Interviewer: The target is the peroxide stress protein YaaA from Pseudomonadota, and the starting design is a minibinder of 63 residues. How does it sit?
Target: MKKRIALVSCVKSKRQHAVAAAEMYTSPLFAGMRRYAERHTDAWYILSAEFGLLRPDTVISPYERTLNTMLKHERAIWAERVKQQLNDVLSAEASVVVLAGKRYRESLIPFLESKQLSVEVPMHGLSFGRQLRWLKEH
Starting design: QISIEDLSDDELEEFIEFMEEVEEEAEGLSREERKERFLRRWREIRNPAVKALALSFMKEIFL

Folding the sequences together gives this model.
């Protein structure tokens, strides 16, 4: 039986002290994505602009870094780091659900497909409000 | 912090319309111009839950 794994992007709104990564991000979007991941997948990881691939229980400090303001070459360095981390945690039989914005997912999707993993992006093309509605409905 | 579970279907539809209108108007604008357009429309929101949820996305849109 395939393991279903979720990748959830971080958001800017954060707590002001060190906590587990799953508790760090305070937007309604992150809360909805976390809820989806915990209900529909076997394991999930956070795509952190600062730390790369995070386990939800890793304690982290707040940070201000975001891919949305990175230069193209900085995003590429970040993506290569995350790909290496993904190699350490993904099995050959995994299926992956990506709950992440375009800048977080754009280089990861081809990488995952090159490993012949099933990849879905259920909120692809939805506006922010429609993403929230999708998460509420699922 | 407001949860999506706290909005009625009508409130959620109002929120969606607001965000899509602002996103469309902001296309191609600078970060500062997008923030100004967002705030101008945000001030007109009358429903408190919709207004609070919309504000929580200001950082995600403009930062």
């Amino acid at each position: 039986m395939k393991k279903r794994i979720a990748l959830v992007s971080c958001v800017k709104s954060k707590r002001q002290h060190a906590v587990a990564a799953a508790e760090m991000y305070t937007s309604p979007l992150f809360a909805g994505m976390r809820r989806y991941a915990e209900r529909h997948t076997d394991a999930w990881y956070i795509l952190s602009a600062e730390f790369g691939l995070l386990r939800p229980d890793t304690v982290i400090s707040p940070y201000e870094r975001t891919l949305n303001t990175m230069l193209k070459h900085e995003r590429a360095i970040w993506a290569e780091r995350v790909k290496q981390q993904l190699n350490d945690v993904l099995s050959a039989e995994a299926s992956v659900v990506v709950l992440a914005g375009k800048r977080y997912r754009e280089s990861l999707i081809p990488f995952l497909e090159s490993k012949q993993l099933s990849v879905e992006v259920p909120m692809h093309g939805l506006s922010f409000g429609r993403q929230l509605r999708w998460l509420k409905e699922h | 912090q407001i949860s999506i579970e706290d909005l009625s279907d009508d409130e959620l539809e109002e929120f969606i319309e607001f965000m899509e209108e602002v996103e469309e108007e902001a296309e191609g604008l600078s970060r500062e111009e997008r923030k100004e357009r967002f705030l101008r429309r945000w001030r007109e929101i009358r429903n408190p839950a919709v207004k609070a949820l919309a504000l929580s996305f200001m950082k995600e849109i403009f930062l």

Designer: It lies across two helical stretches of the target, P28 to R35 and F128 to K136, and reaches the loops around K12 and S27. Binder I4, F15, L53 and F57 supply nonpolar contacts, mostly around target L132. Acidic binder residues pair with basic target ones: E5 with R35, D9 with K136, E13 with R133 and E20 with R130. Binder E60 works near K12. All of this, structures and effects alike, is computed from predicted models judged at the interface, not measured.

Interviewer: The first candidate carries one swap, F15->L. What does F15 do beforehand?

Designer: It sits in helix 1 of the binder, against target G129 and L132. The swap leaves predicted binding about level, so the parent sequence stays as it is. L15 only grazes L132, while F57 picks up P28 and E60 reaches F128. Leucine is smaller but still nonpolar, which may be enough here.

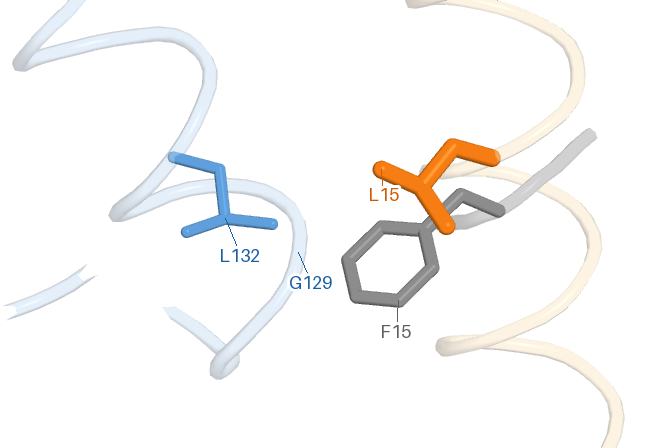
F15->L near target G129 and L132, with the old side chain in gray, the new one in orange and the target's residues in blue. These views use one predicted model apiece and draw its polar contacts as dashes; the discussion ignores those that don't recur across predictions.

Interviewer: Next come I2->Y and I16->Q together. Where are those residues?

Designer: I2, in the leading loop, merely brushes target P28. I16, in helix 1, rests on G129, R130 and R133. The pair underperforms the parent sequence in silico and is dropped. The model doesn't settle on a way for this candidate to sit, so its contacts can't be read. Glutamine puts a polar group where a nonpolar one was, a possible cause, but the swaps aren't separated.

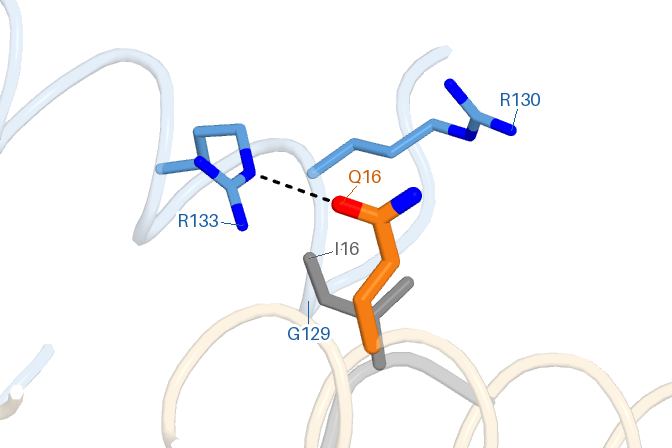
I16->Q, with target G129, R130 and R133.

Interviewer: What about L12->M with E20->D, both in helix 1?

Designer: L12 touches target R133, while E20 hydrogen-bonds to S127 and forms a salt bridge with R130. This candidate outperforms the parent sequence in silico, and both swaps are carried forward. M12 now touches K136 as well as R133, and D20 keeps both of its polar links. F57 gains P28, though L63 loses its backbone hydrogen bond to K12. Aspartate preserves the negative charge facing R130, but how much each swap contributes is unknown.

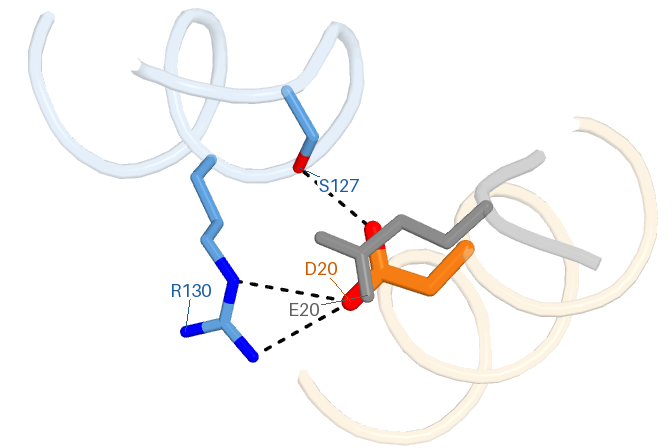
E20->D, with target S127 and R130.

Interviewer: Then E60->S on its own, in the loop near the binder's end?

Designer: In the new parent sequence, E60 has only loose contact with target V11 and S27. Even so, the calculation disfavors the swap, and E60 stays. S60 has no steady contact with the target. Serine is shorter and uncharged, so it probably can't replace what glutamate offers.

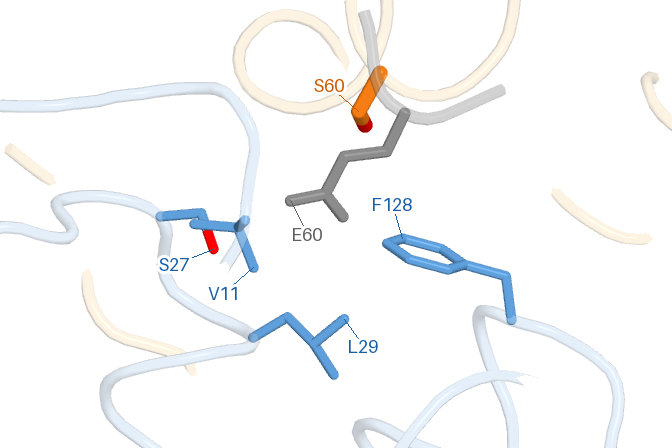
E60->S, with target V11, S27, L29 and F128.

Interviewer: Another candidate pairs I4->L with E23->A. What is at stake?

Designer: I4, in the leading loop, covers target L132, L135 and K136. E23, in helix 1, lightly meets S127 and F128. Together the swaps are predicted to impair binding, and neither is kept. L4 holds L132 and adds P28 but leaves L135 and K136; A23 touches nothing steadily, and L53 gains L132. Leucine is as nonpolar as isoleucine, so side-chain shape may matter, though E23->A could share the blame.

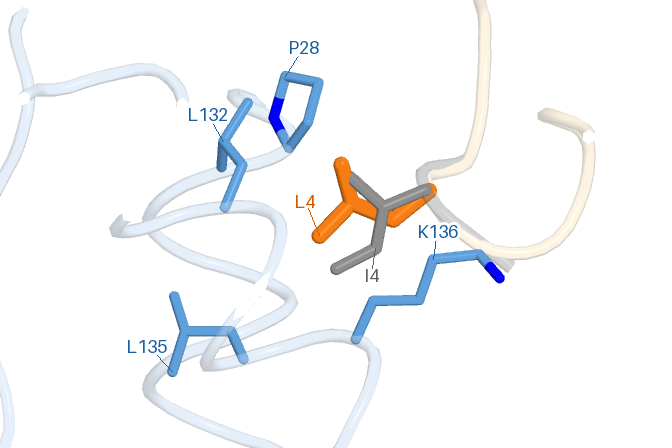
I4->L, with target P28, L132, L135 and K136.

Interviewer: How about D9->G and K59->L?

Designer: D9, in helix 1, forms a salt bridge with target K136, and K59, in the closing loop, just brushes K12. The candidate is disfavored by the calculation, and the parent sequence stands. G9 has no steady contact, L59 still only brushes K12, and E23 gains F128. Glycine has no charge to offer K136, a likely part of the loss, although the swaps come as a pair.

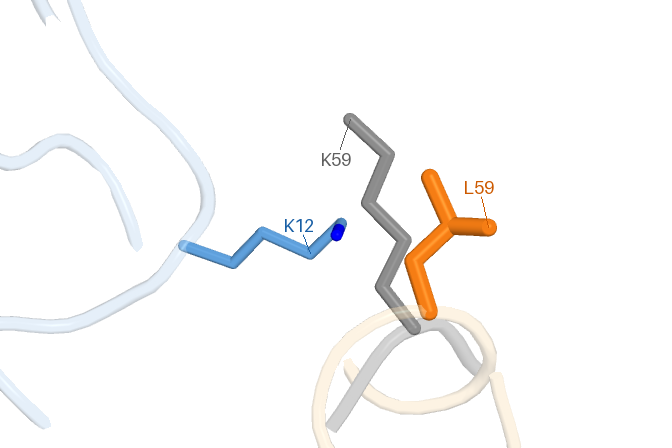
K59->L, with target K12.

Interviewer: The next one shortens one acid and neutralizes another: E5->D with D20->N.

Designer: E5, in the leading loop, packs against target R35 and forms a salt bridge with it. D20 links to S127 and R130. The double swap is predicted to impair binding, so both acids stay. D5 no longer reaches the target steadily, and N20 touches G129 and hydrogen-bonds to the backbone of R130. The whole pose shifts, with I4 leaving L132, L135 and K136 for P28. Asparagine lacks the charge to pair with R130, but the shift blurs any single cause.

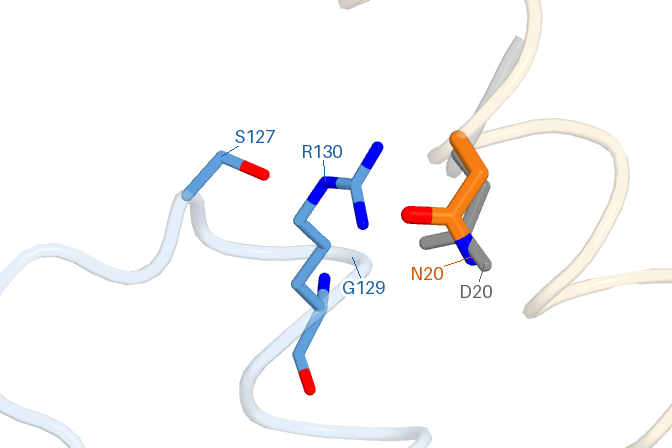
D20->N, with target S127, G129 and R130 and the old binder laid onto the new pose.

Interviewer: And E5->W, which trades that same acid for a large aromatic?

Designer: That gives up the salt bridge to target R35. The swap is favored by the calculation and, being alone, earns the credit; W5 joins the parent sequence. It spreads over G32, R35 and K136, and E23 gains F128. Tryptophan's broad aromatic surface can pack against the nonpolar parts of basic side chains, which may outweigh the lost charge pair.

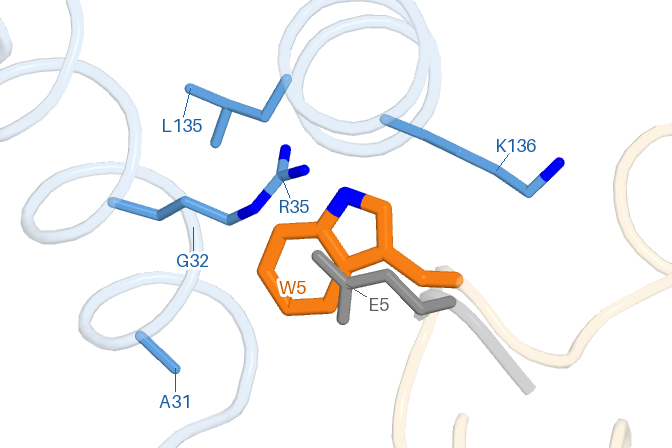
E5->W, with target A31, G32, R35, L135 and K136.

Interviewer: Now I16->V and K59->M together.

Designer: I16 packs on target G129, R130 and R133; K59 brushes K12 and S13. The pair is predicted to improve binding, and both swaps carry forward. V16 keeps G129 and R133 but drops R130, while M59 still only brushes K12. E60 trades its hydrogen bond to the backbone of K12 for one to S27. F15 loses G129 and E23 loses F128. Valine stays nonpolar, but the contacts don't really explain the gain, or say which swap brings it.

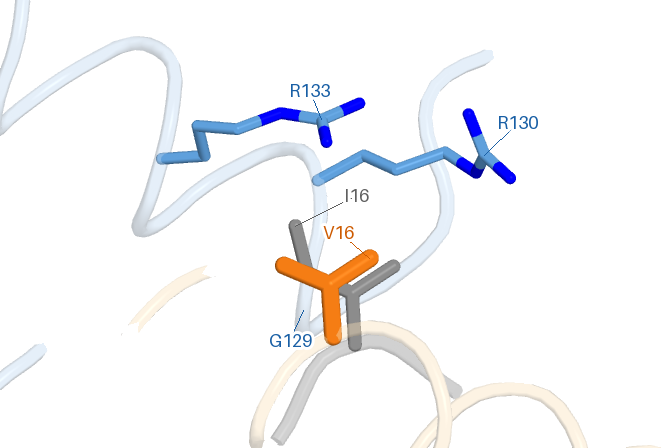
I16->V, with target G129, R130 and R133.

Interviewer: Does M19->L, alone in helix 1, look like a mild change?

Designer: On paper, yes, since M19 only lightly meets target G129. Yet the candidate underperforms the parent sequence in silico, and M19 is retained. L19 actually packs on both F128 and G129, and W5 gains L135. Elsewhere, I4 loses L135 and K136, and D9 loses its salt bridge to K136. Leucine is branched and less flexible than methionine, so it may unsettle its surroundings.

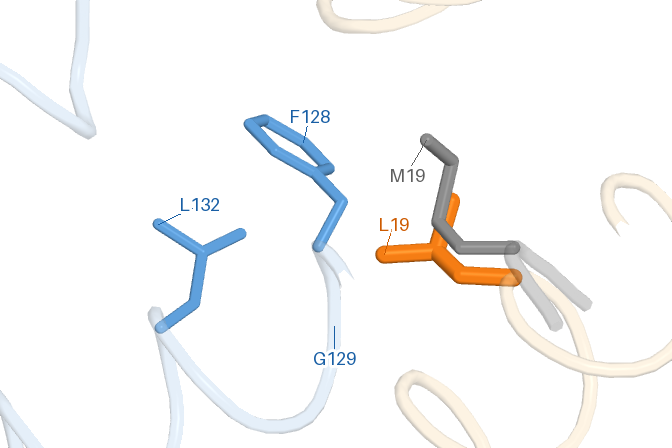
M19->L, with target F128, G129 and L132.

Interviewer: What happens with F15->T and S56->R?

Designer: F15 now touches only target L132, and S56, in helix 3, rests on P28. The pair makes no real difference to predicted binding, so the parent sequence is unchanged. T15 has no steady contact, while R56 hydrogen-bonds to the backbone of T26. M19 and L53 gain L132 and E60 bonds to S13, but I4 loses L132 and F57 loses P28 and L29. Gains and losses may roughly cancel.

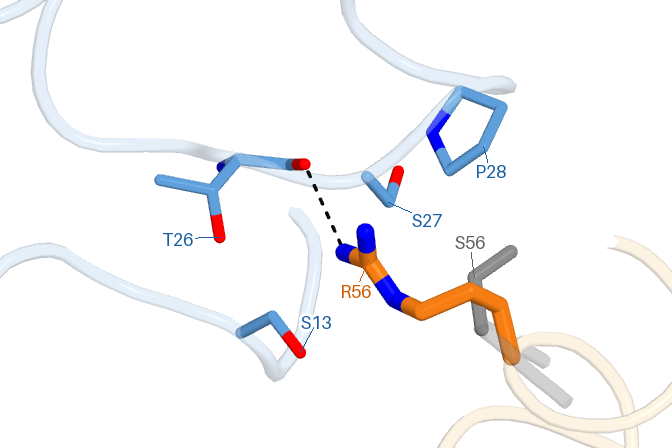
S56->R, with target S13, T26, S27 and P28.

Interviewer: I4->L returns, this time with M19->L.

Designer: I4 covers target L132, L135 and K136, and M19 brushes G129. This candidate underperforms by a wide margin in silico and is set aside. L4 keeps only L132, though L19 packs on F128 and G129. D9 loses its salt bridge to K136, L53 loses P28 and F57 loses L29. M19->L is already unfavorable alone; the added harm may come from the poorer cover by L4.

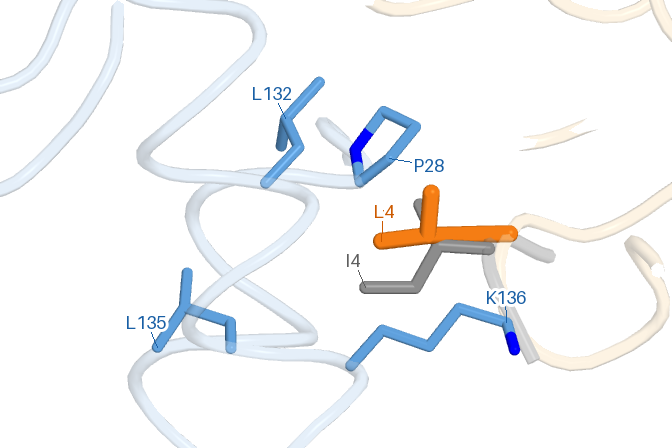
I4->L, with target P28, L132, L135 and K136.

Interviewer: And I4->A with E60->W?

Designer: Here I4 has the same three target neighbors, while E60 packs on V11 and hydrogen-bonds to S27. The calculation strongly disfavors the pair, and the parent sequence holds. A4 reaches only L132. W60 packs on V11, K12 and S27 but loses the hydrogen bond. W5 gains L135 and E23 gains S127, while F57 loses P28. Alanine is probably too small to cover what isoleucine does, though W60 may also hurt.

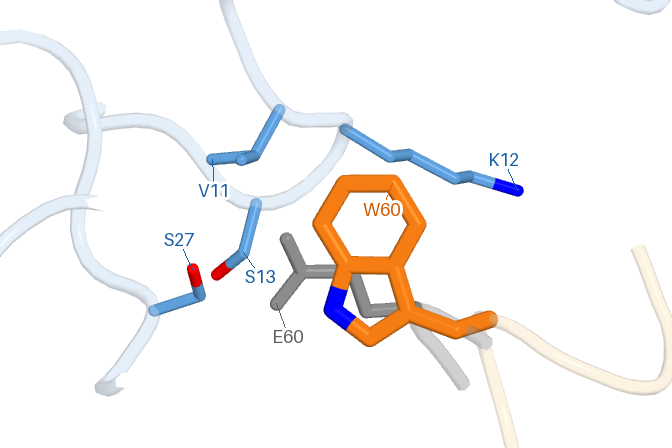
E60->W, with target V11, K12, S13 and S27.

Interviewer: Consider L53->D in helix 3, alongside I61->L in the closing loop.

Designer: L53 rests on target P28, and I61 on F128. Predicted binding is impaired, and neither swap is adopted. D53 has no steady contact, whereas L61 still packs on F128. W5 gains L135, but I4 loses L135 and K136, and D9 loses its salt bridge to K136. A charged side chain suits a nonpolar proline poorly, so D53 is the likelier problem, though not an isolated one.

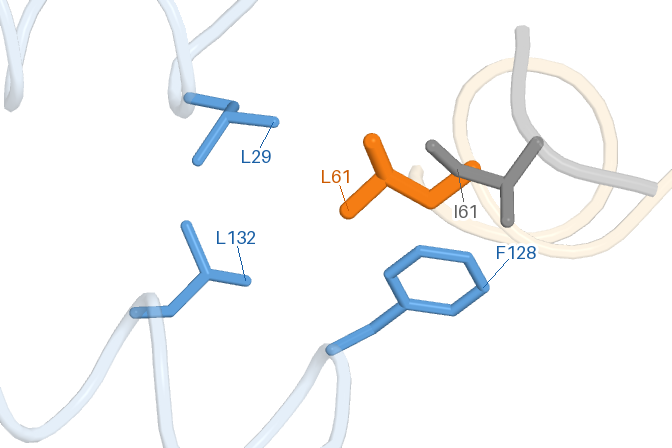
I61->L, with target L29, F128 and L132.

Interviewer: L7->S and M19->R come next.

Designer: L7, in the leading loop, hydrogen-bonds to target K136 through its backbone, and M19 brushes G129. The candidate is predicted to bind much worse, and the parent sequence stays. Its placement is too uncertain to read contacts from. Both swaps replace nonpolar side chains with polar ones, and M19->R adds a positive charge; either could contribute.

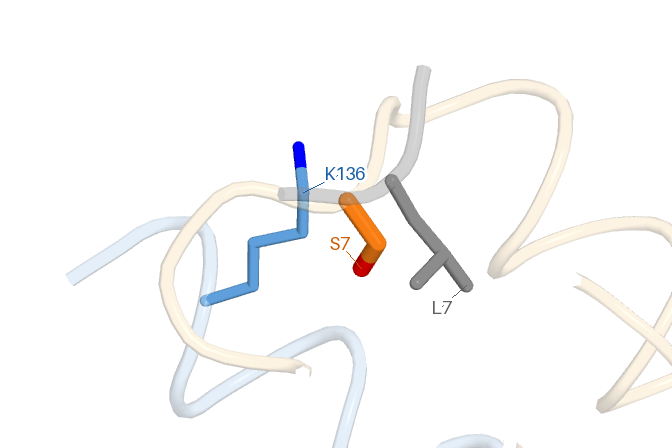
L7->S beside target K136, laid onto the earlier design's pose.

Interviewer: What of D20->V with M59->F?

Designer: D20 holds target S127 and R130 by a hydrogen bond and a salt bridge; M59 just brushes K12. Together the swaps are heavily disfavored by the calculation, and both are rejected. V20 packs on G129, R130 and R133, but F59 finds no steady contact. The pose shifts: I4 moves to P28, leaving L135 and K136, and L7 loses its backbone bond to K136. E17 pairs with R133 and E23 bonds to S127. Valine can't form a salt bridge with R130, a plausible part of the cause.

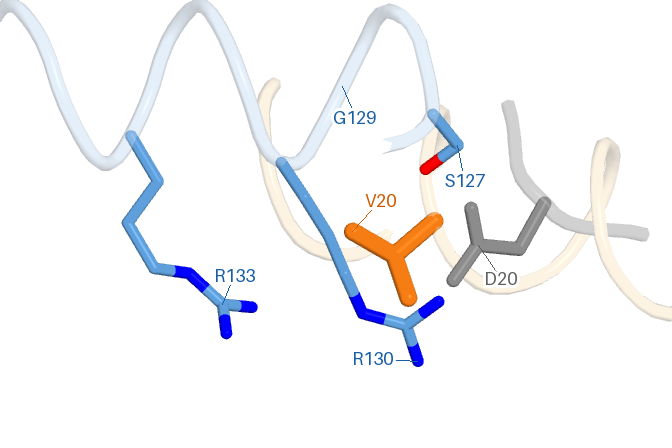
D20->V, with target S127, G129, R130 and R133.

Interviewer: And L7->F with S56->D?

Designer: L7 offers target K136 its backbone, and S56 sits on P28. This candidate comes out level with the parent sequence in silico, so neither swap is carried. F7 keeps the backbone bond, and D56 still meets P28. F15 gains G129, E23 gains F128 and L53 gains L132; I4 loses L135, D9 its salt bridge and F57 P28. A backbone bond needs no particular side chain, which may be why F7 is tolerated.

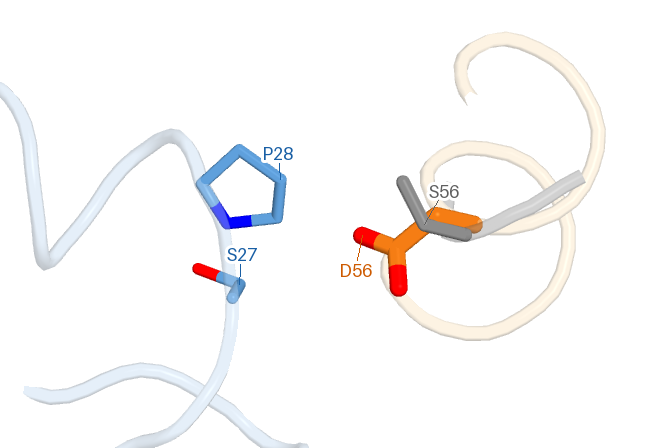
S56->D, with target S27 and P28.

Interviewer: Which sequence is best overall?

Designer: The parent sequence as it stands after I16->V and K59->M. It also carries L12->M, E20->D and E5->W, and is predicted to bind far better than the starting design.
Best design: QISIWDLSDDEMEEFVEFMDEVEEEAEGLSREERKERFLRRWREIRNPAVKALALSFMMEIFL

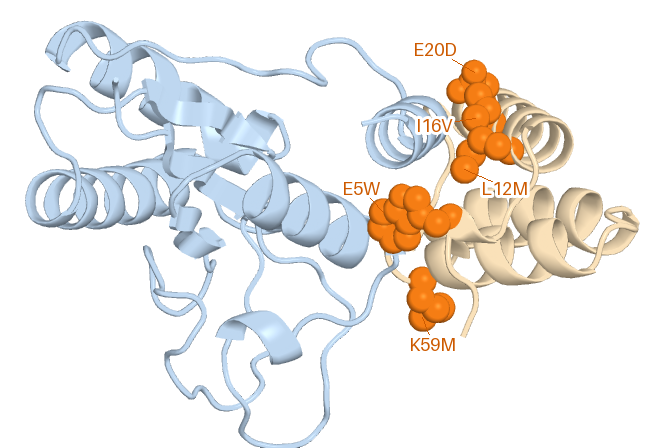
The whole final complex, with the target in pale blue, the binder in pale orange and the side chains that differ from the start as orange spheres.

Interviewer: So what does this target want from a binder?

Designer: The predictions favor a broad aromatic at position 5, over target G32, R35 and K136; that is the clearest gain, because W5 is tested alone. They favor keeping isoleucine at 4, against L132, L135 and K136, since every candidate with leucine or alanine there does worse, though always with a second swap. Position 19 favors methionine: leucine alone is unfavorable.

An acid at 20 suits target S127 and R130. Aspartate sits in a better pair, while asparagine and valine fall in worse ones. D9 opposite K136 and a nonpolar L53 on P28 also look worth keeping, on paired evidence. Position 16 seems to prefer a nonpolar residue, and E60 is better left alone than cut to serine.

Positions 15 and 56 look tolerant, and 7 accepts phenylalanine. The things to avoid are lost charge at 20, a charge at 53, and swaps that pull I4 off K136. A new contact in one place doesn't guarantee a better prediction overall.